Tuning a minibinder against chorismate mutase

The target was a chorismate mutase from Hyphomicrobiales, an enzyme of the pathway that makes aromatic amino acids. The sequence used, possibly a single domain of the protein, was: MSGRASDEFPLAPLRVEIDAVDAEIVGLLARRLGIVERVIAIKQEHGLPALLPDRVEEVVAHVREKASQGGVPPDLAETLWRAMIDWTIAYEERRLPEPRS

The starting design was a helical minibinder of 85 residues: SSEALEARIKALQKQISDLQIQLAMAKKAGAPKSVIKSLKRQLRAAIEELKRYEEEWGRLNGPGDPGYQRLRPIVAYLQRWLDRQ

Predicted complex (target, then binder):
């Protein structure tokens, strides 16, 4: 079934390991999105906007700190989380109501 | 310096977020229109100041700087959001 030269190299077991880790990461993203849905409900109830700029910076600072503690480059964590936050804000904007009148 | 400007930007972002929350709470509580207008004026002033810092950041670090490129859409979002309030 596998006919690629890369699948026959010593890298193949490591690629299996990475794929498994990526599946775990996606599972955690699903949990995070579920929490975002609950945040949206509260924002709808209170008329809050999708983007609160100090919270964005708080999240970035937090993940940079956790990355540093865990031996992950903080710049990598920041890059990933800012992209995810940008997507999440757009998602929230589609779900939050337009202001009346 | 960029460090001093960054600190001012962070403080202003917190001020804006606090005012956004205050405006939402005031509207939900049925606050007088004068209170709503005052909060909107404070938000407008803070967002305009943030735009001035965005422009200064661009001058200090160049138009391709990642921090500048990130800040530009935030200011634009806040301006459009306030216009809808």
């Amino acid at each position: 079934m596998s006919g690629r030269a890369s699948d026959e190299f010593p890298l193949a077991p490591l690629r299996v390991e990475i794929d498994a880790v990526d599946a775990e990461i996606v599972g955690l993203l699903a949990r995070r999105l579920g929490i975002v849905e609950r945040v949206i409900a509260i924002k709808q109830e209170h008329g809050l906007p999708a983007l609160l700029p100090d919270r964005v910076e708080e999240v970035v600072a937090h993940v940079r700190e956790k990355a540093s503690q865990g031996g992950v480059p903080p710049d990598l964590a920041e890059t990933l989380w800012r992209a995810m936050i940008d997507w999440t804000i757009a998602y929230e904007e589609r779900r939050l109501p337009e202001p009346r009148s | 310096s960029s460090e001093a400007l960054e600190a001012r930007i962070k403080a202003l972002q917190k001020q804006i977020s606090d005012l956004q929350i205050q405006l939402a709470m005031a509207k939900k509580a049925g606050a007088p229109k004068s209170v709503i207008k005052s909060l909107k004026r404070q938000l407008r002033a803070a967002i305009e100041e943030l735009k001035r810092y965005e422009e200064e950041w661009g001058r200090l670090n160049g138009p391709g700087d990642p921090g500048y490129q990130r800040l530009r859409p935030i200011v634009a979002y806040l301006q459009r959001w306030l216009d809808r309030q």

The site on the target comprised the stretch from Glu45 to Glu57, where a loop joins two helices, the helical face from Arg82 to Glu93, and the tail beyond it. The binder approached with its first and third helices. All structures and binding outcomes here were estimated by computation, and none was measured. Each round mutated the binder and compared the result with the parent sequence, the best design up to that point.

Round 1 combined I16F, M25I and R84I. Ile16 had rested on the target's Pro53 and Met25 on its His46, while Arg84 grazed its Glu98 and Pro99. Should the binder carry all three, the prediction went, its affinity would fall sharply. No reliable complex emerged, so there were no new contacts to inspect and no single mutation could be blamed.

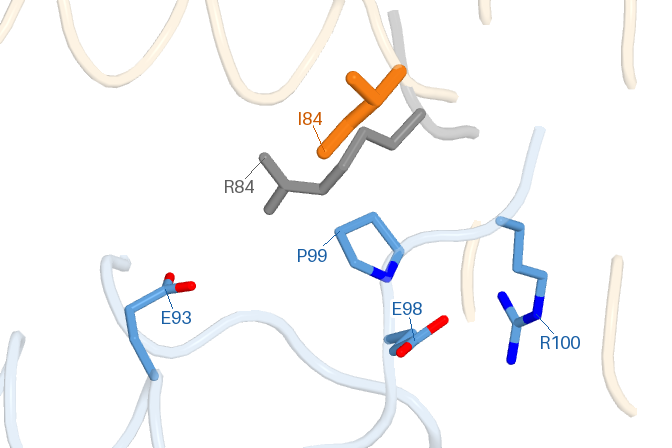
R84I near the target's Glu93, Glu98, Pro99 and Arg100, with the old side chain in gray, the new one in orange and target residues in blue. The close-ups each come from a single predicted structure, whose polar contacts are dashed; the discussion ignores those that don't recur across predictions.

Round 2 made K28M in the first helix, where Lys28 formed a salt bridge with the target's Glu45 and lay against its His46. With K28M applied, predicted binding was reduced. Methionine still touched His46, but the binder's Met25 no longer did. Methionine has much of lysine's reach without its charge, so the lost salt bridge was a likely cause.

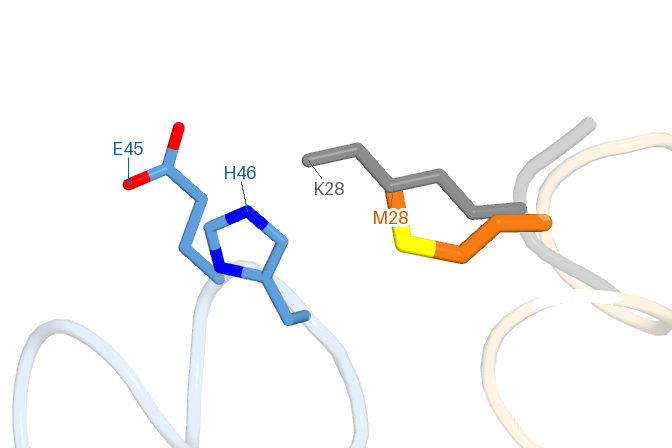
K28M beside the target's Glu45 and His46.

Round 3 tried S17D. Ser17 sat against the target's Asp54 and hydrogen-bonded to its backbone. Due to S17D, the modelled interaction was undermined. Aspartate kept that bond, added one to the backbone of target Arg55 and touched Leu52 and Pro53, while the binder's Lys14 paired with Asp54. However, the mutation put a negative charge beside Asp54, and repulsion probably outweighed these gains.

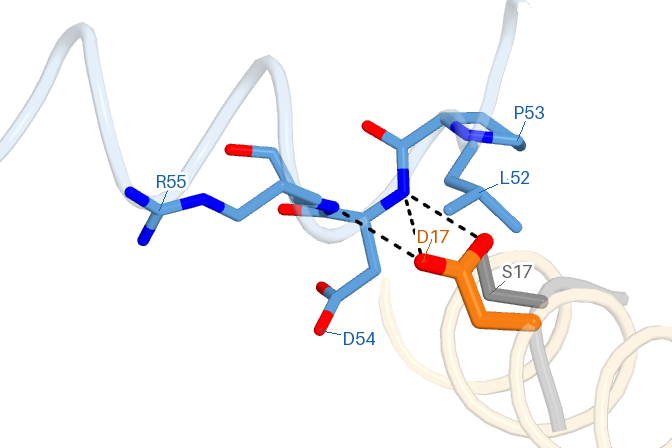
S17D among the target's Leu52, Pro53, Asp54 and Arg55.

Round 4 brought together A24F, R70M and Y77H. Ala24 touched the target's Leu48, and Arg70 lay against its similarly charged Arg82. Tyr77 contacted the target's Leu51 and hydrogen-bonded to Glu93 and the backbone of Ala50 and Leu51. Introducing the trio gave a steep decline in predicted binding. The binder could not be placed with confidence, leaving the cause unresolved.

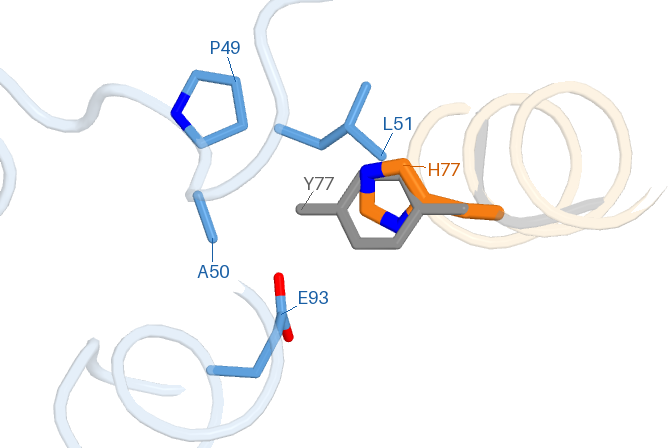
Y77H laid onto the parent's pose, near the target's Pro49, Ala50, Leu51 and Glu93.

Round 5 made Y77R alone, replacing the third-helix tyrosine that linked the target's loop backbone to its Glu93. Given Y77R, the binder was expected to bind better. Arginine gave up the backbone bonds but packed against the target's Leu51 and Ile89 and formed salt bridges with Asp86 and Glu93. Its long stem and charged tip seemed well matched to a hydrophobic patch flanked by acids. This design became the parent sequence.

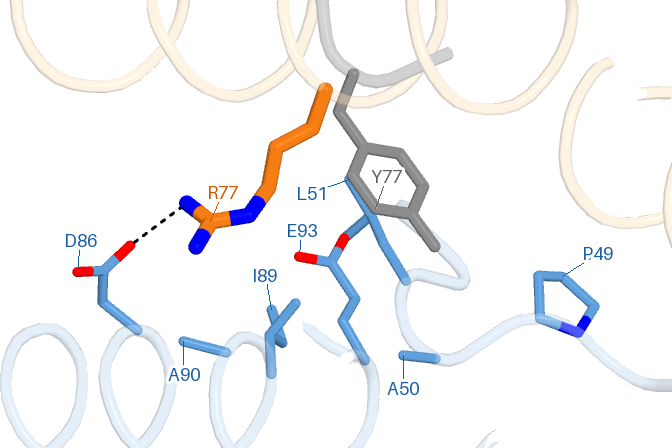
Y77R with the target's Leu51, Asp86, Ile89 and Glu93.

Round 6 tested R77N, exchanging the arginine that spanned the target's Asp86 and Glu93. Applied to this binder, R77N was predicted to be detrimental. Asparagine still touched Leu51 and hydrogen-bonded to Glu93, but lost Asp86 and Ile89. That suggested length and positive charge mattered here, and Arg77 stayed.

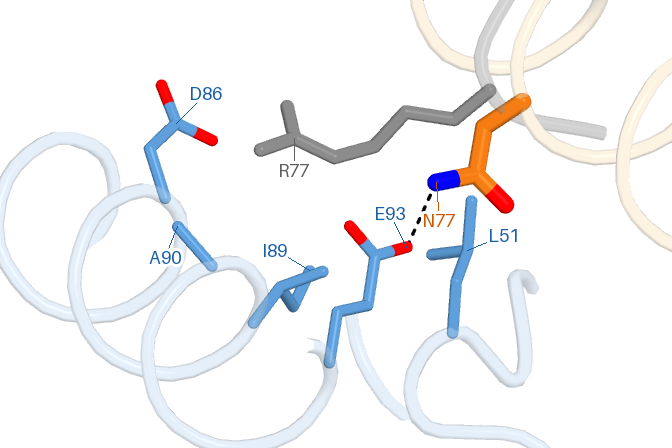
R77N with the target's Leu51, Asp86, Ile89 and Glu93.

Round 7 made R70S in the third helix. In the current parent, Arg70 formed a salt bridge with the target's Glu78 but also pressed against its Arg82. Should the binder carry serine instead, its computed affinity would rise. Ser70 touched Arg82 and hydrogen-bonded to it. Relief from like-charge repulsion was apparently worth more than the salt bridge, and R70S joined the parent sequence.

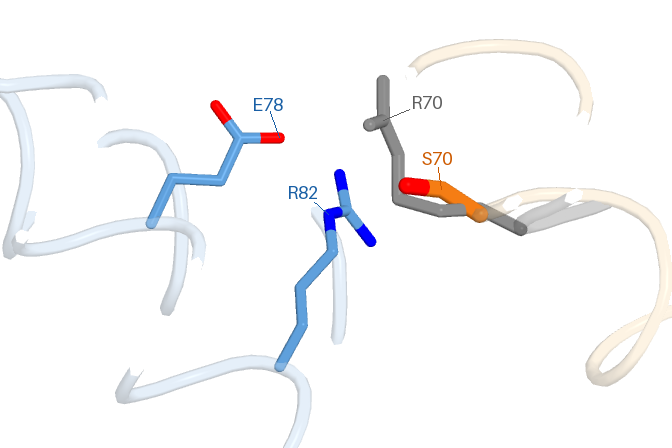
R70S near the target's Glu78 and Arg82.

Round 8 tried I74W. Ile74 only brushed the target's Leu51, Pro53, Val56, Glu57 and Arg82. With I74W applied, predicted binding was greatly reduced. Tryptophan did pack against the target's Leu51, Ile85, Asp86 and Ile89, so the contacts alone did not explain the loss. The ring may have been too bulky for the helices to settle properly.

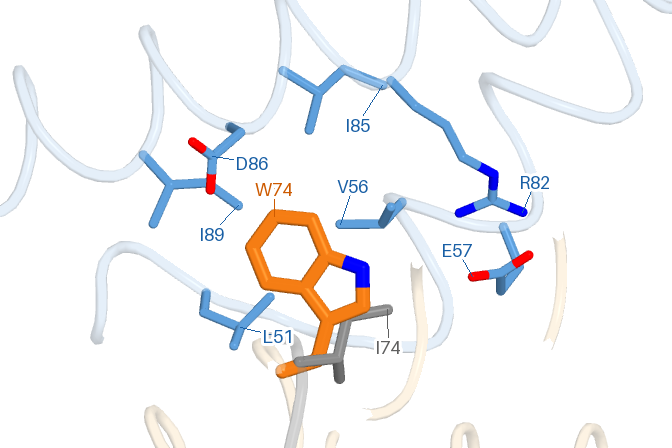
I74W among the target's Leu51, Ile85, Asp86 and Ile89.

Round 9 made A24Q, where the small Ala24 of the first helix met the target's Leu48. Due to A24Q, the modelled interaction was severely undermined. Glutamine touched the target's Gly47 instead, and the distant bond from binder Ser70 to target Arg82 disappeared. Perhaps a longer, polar side chain could not fit so close to the loop.

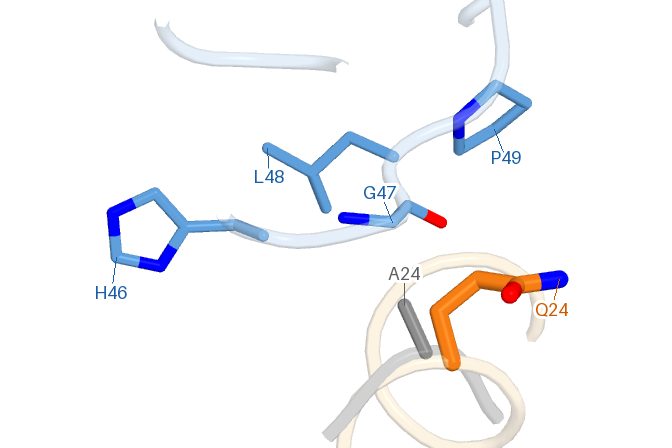
A24Q beside the target's Gly47 and Leu48.

Round 10 tested Q13R at a first-helix glutamine that rested on the target's Pro53. Introducing Q13R gave no real shift in predicted binding. Arginine kept Pro53, reached the target's Asp54 and formed a salt bridge with its Glu57, although Ser70 again lost its hydrogen bond. Gains and losses may have cancelled, and the parent sequence was kept.

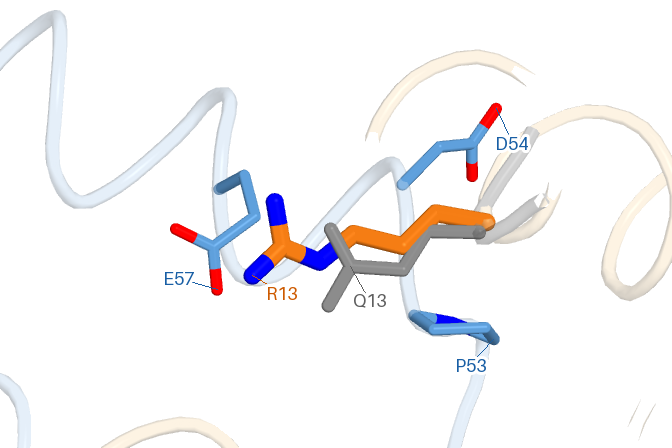
Q13R with the target's Pro53, Asp54 and Glu57.

Round 11 combined I16Y, A24L and K28H. Ile16 lay on the target's Pro53 and Ala24 on its Leu48, while Lys28 now hydrogen-bonded to the backbone of its Glu45. Given these mutations, the binder was expected to bind far worse. No trustworthy arrangement was found. Crowding at positions 16 and 24 was plausible, but the effects could not be separated.

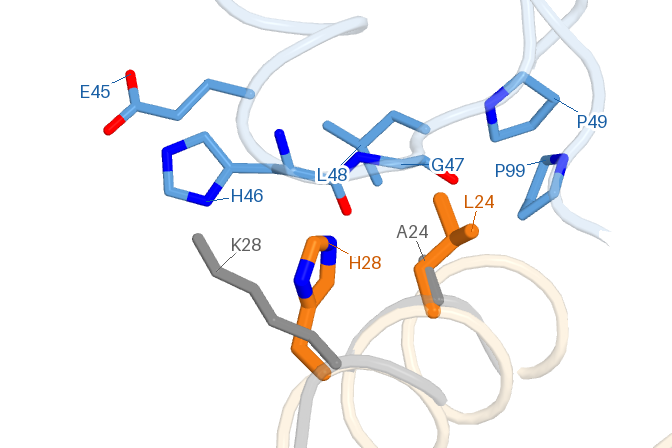
A24L and K28H laid onto the parent's pose, near the target's Glu45, His46, Gly47 and Leu48.

Round 12 made A24E, again replacing the alanine against the target's Leu48. A24E was predicted to be strongly detrimental. Like glutamine, glutamate moved the contact to the target's Gly47, and Ser70 lost its bond to Arg82. Since neutral and charged replacements behaved alike, size or polarity seemed a better explanation than charge.

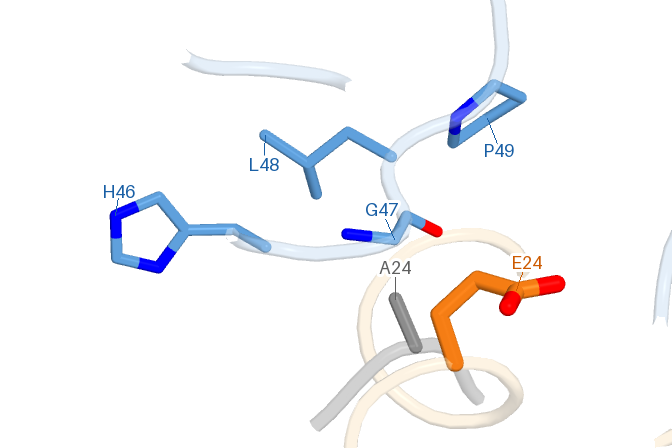
A24E beside the target's Gly47 and Leu48.

Round 13 tried K27L. Lys27, in the first helix, made only glancing contact with Pro99 and Ser101 in the target's tail. Should the binder carry K27L, its computed affinity would fall. Leucine packed against the target's Arg100, and the Ser70 hydrogen bond was lost. The reason was unclear, though an exposed, polar tail may offer leucine little to bury itself against.

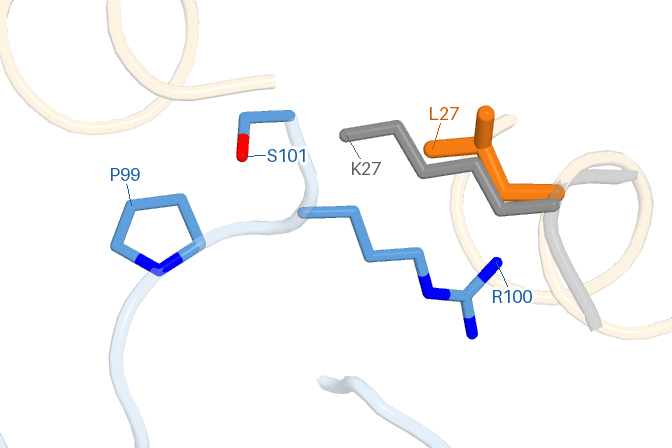
K27L near the target's Pro99, Arg100 and Ser101.

Round 14 made Q20I. Gln20 lay against the target's Pro49 and Leu52 and hydrogen-bonded to the backbone of its Leu51. With Q20I applied, predicted binding was much reduced. Isoleucine preserved the packing but could not make the hydrogen bond, and binder Lys28 also let go of target Glu45. The glutamine amide probably anchored the loop by satisfying a backbone group that a hydrocarbon would leave unpaired.

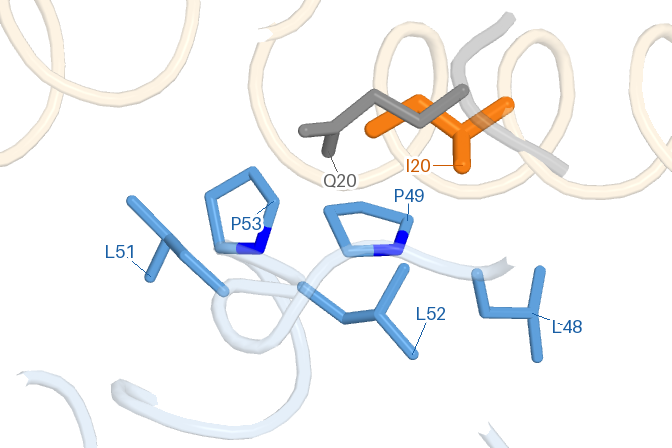
Q20I against the target's Pro49, Leu51 and Leu52.

Round 15 combined Q13K, P73K and R84A. Gln13 touched the target's Pro53, Pro73 had no lasting contact, and Arg84 had by now formed a salt bridge with the target's Glu98. Due to these mutations, the modelled interaction was reinforced. Lys13 kept Pro53 and paired with target Glu57, Lys73 just reached Asp86, and Ala84 skimmed Glu98 and Pro99. Lys28 lost its bond to target Glu45. The new salt bridge looked helpful, though this round could not apportion credit. All three mutations entered the parent sequence.

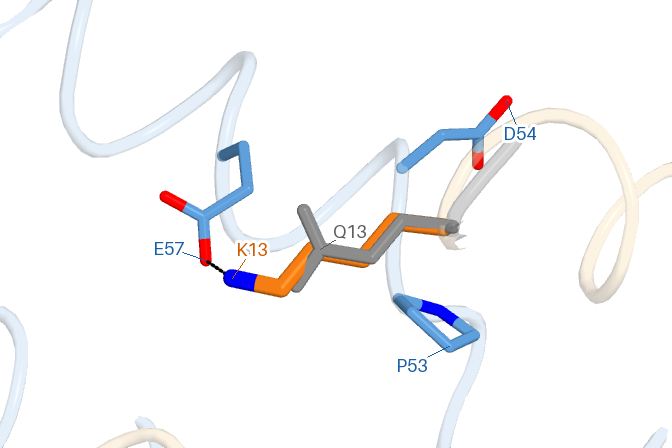
Q13K with the target's Pro53, Asp54 and Glu57.

Round 16 made K13Q, reverting only the lysine that touched the target's Pro53 and Glu57. Introducing K13Q gave a decline in predicted binding. Glutamine retained Pro53 but lost Glu57, so Lys13 evidently contributed and was kept. Arginine had made the same salt bridge without benefit in round 10, which suggested that side-chain shape or the accompanying mutations mattered as well as charge.

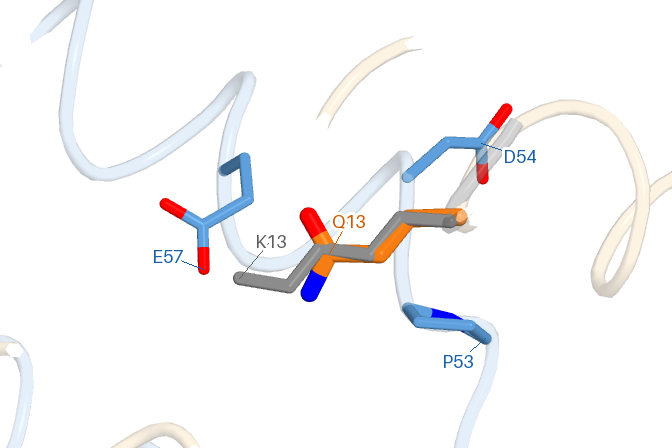
K13Q with the target's Pro53, Asp54 and Glu57.

Round 17 combined K10E, E54K and P66I, at binder positions with no persistent target contact. Given these mutations, the binder was expected to bind worse. Glu10 and Lys54 stayed clear of the target, Ile66 touched its Thr79, and binder Lys73 settled against its Asp86. These contacts did not account for the loss, and the parent sequence was retained.

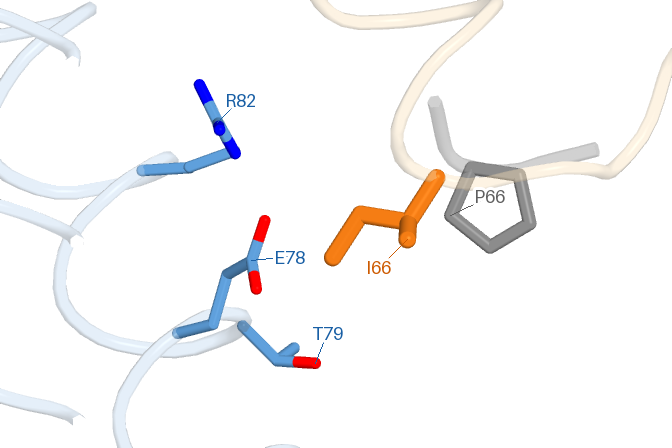
P66I near the target's Glu78, Thr79 and Arg82.

The best design overall came from round 15 and carried Q13K, R70S, P73K, Y77R and R84A. It had a confidently modelled interface and was predicted to bind far better than the starting design. Its sequence was: SSEALEARIKALKKQISDLQIQLAMAKKAGAPKSVIKSLKRQLRAAIEELKRYEEEWGRLNGPGDPGYQSLRKIVARLQRWLDAQ

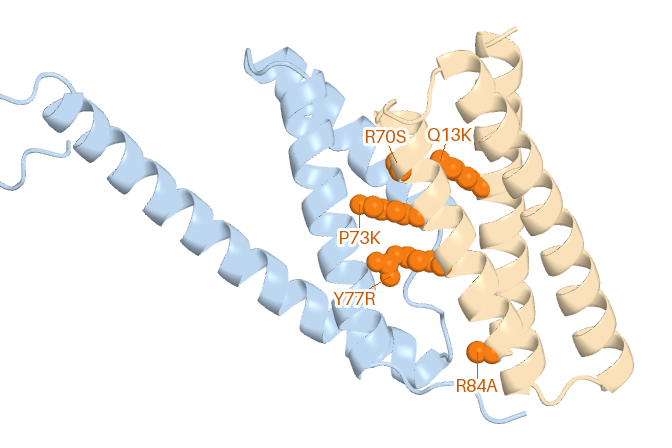
The final complex, with the target in pale blue, the binder in pale orange and side chains that differ from the start as orange spheres.

The predictions favored a binder that held the target's loop closely. Binder Gln20 supplied an amide for the Leu51 backbone, the small Ala24 fitted against Leu48, and the neutral Ser17 hydrogen-bonded to Asp54. Hydrophobic binder residues covered the rest of the loop, with Ile16 on Pro53, Leu78 on Leu51 and Pro53, and Trp81 on Pro49, although none of these three was mutated alone. Around that core, the predictions favored long, positive side chains facing target acids, namely Arg77 for Asp86 and Glu93 and Lys13 for Glu57, with a small polar residue at position 70 near target Arg82.

The predictions disfavored an acid at binder position 17, longer polar residues at 24, tryptophan at 74, a short neutral residue at 77, and hydrophobic replacements at 20, 27 or, in the starting design, 28. Extra contacts were often no help when they came with excess bulk or a like charge.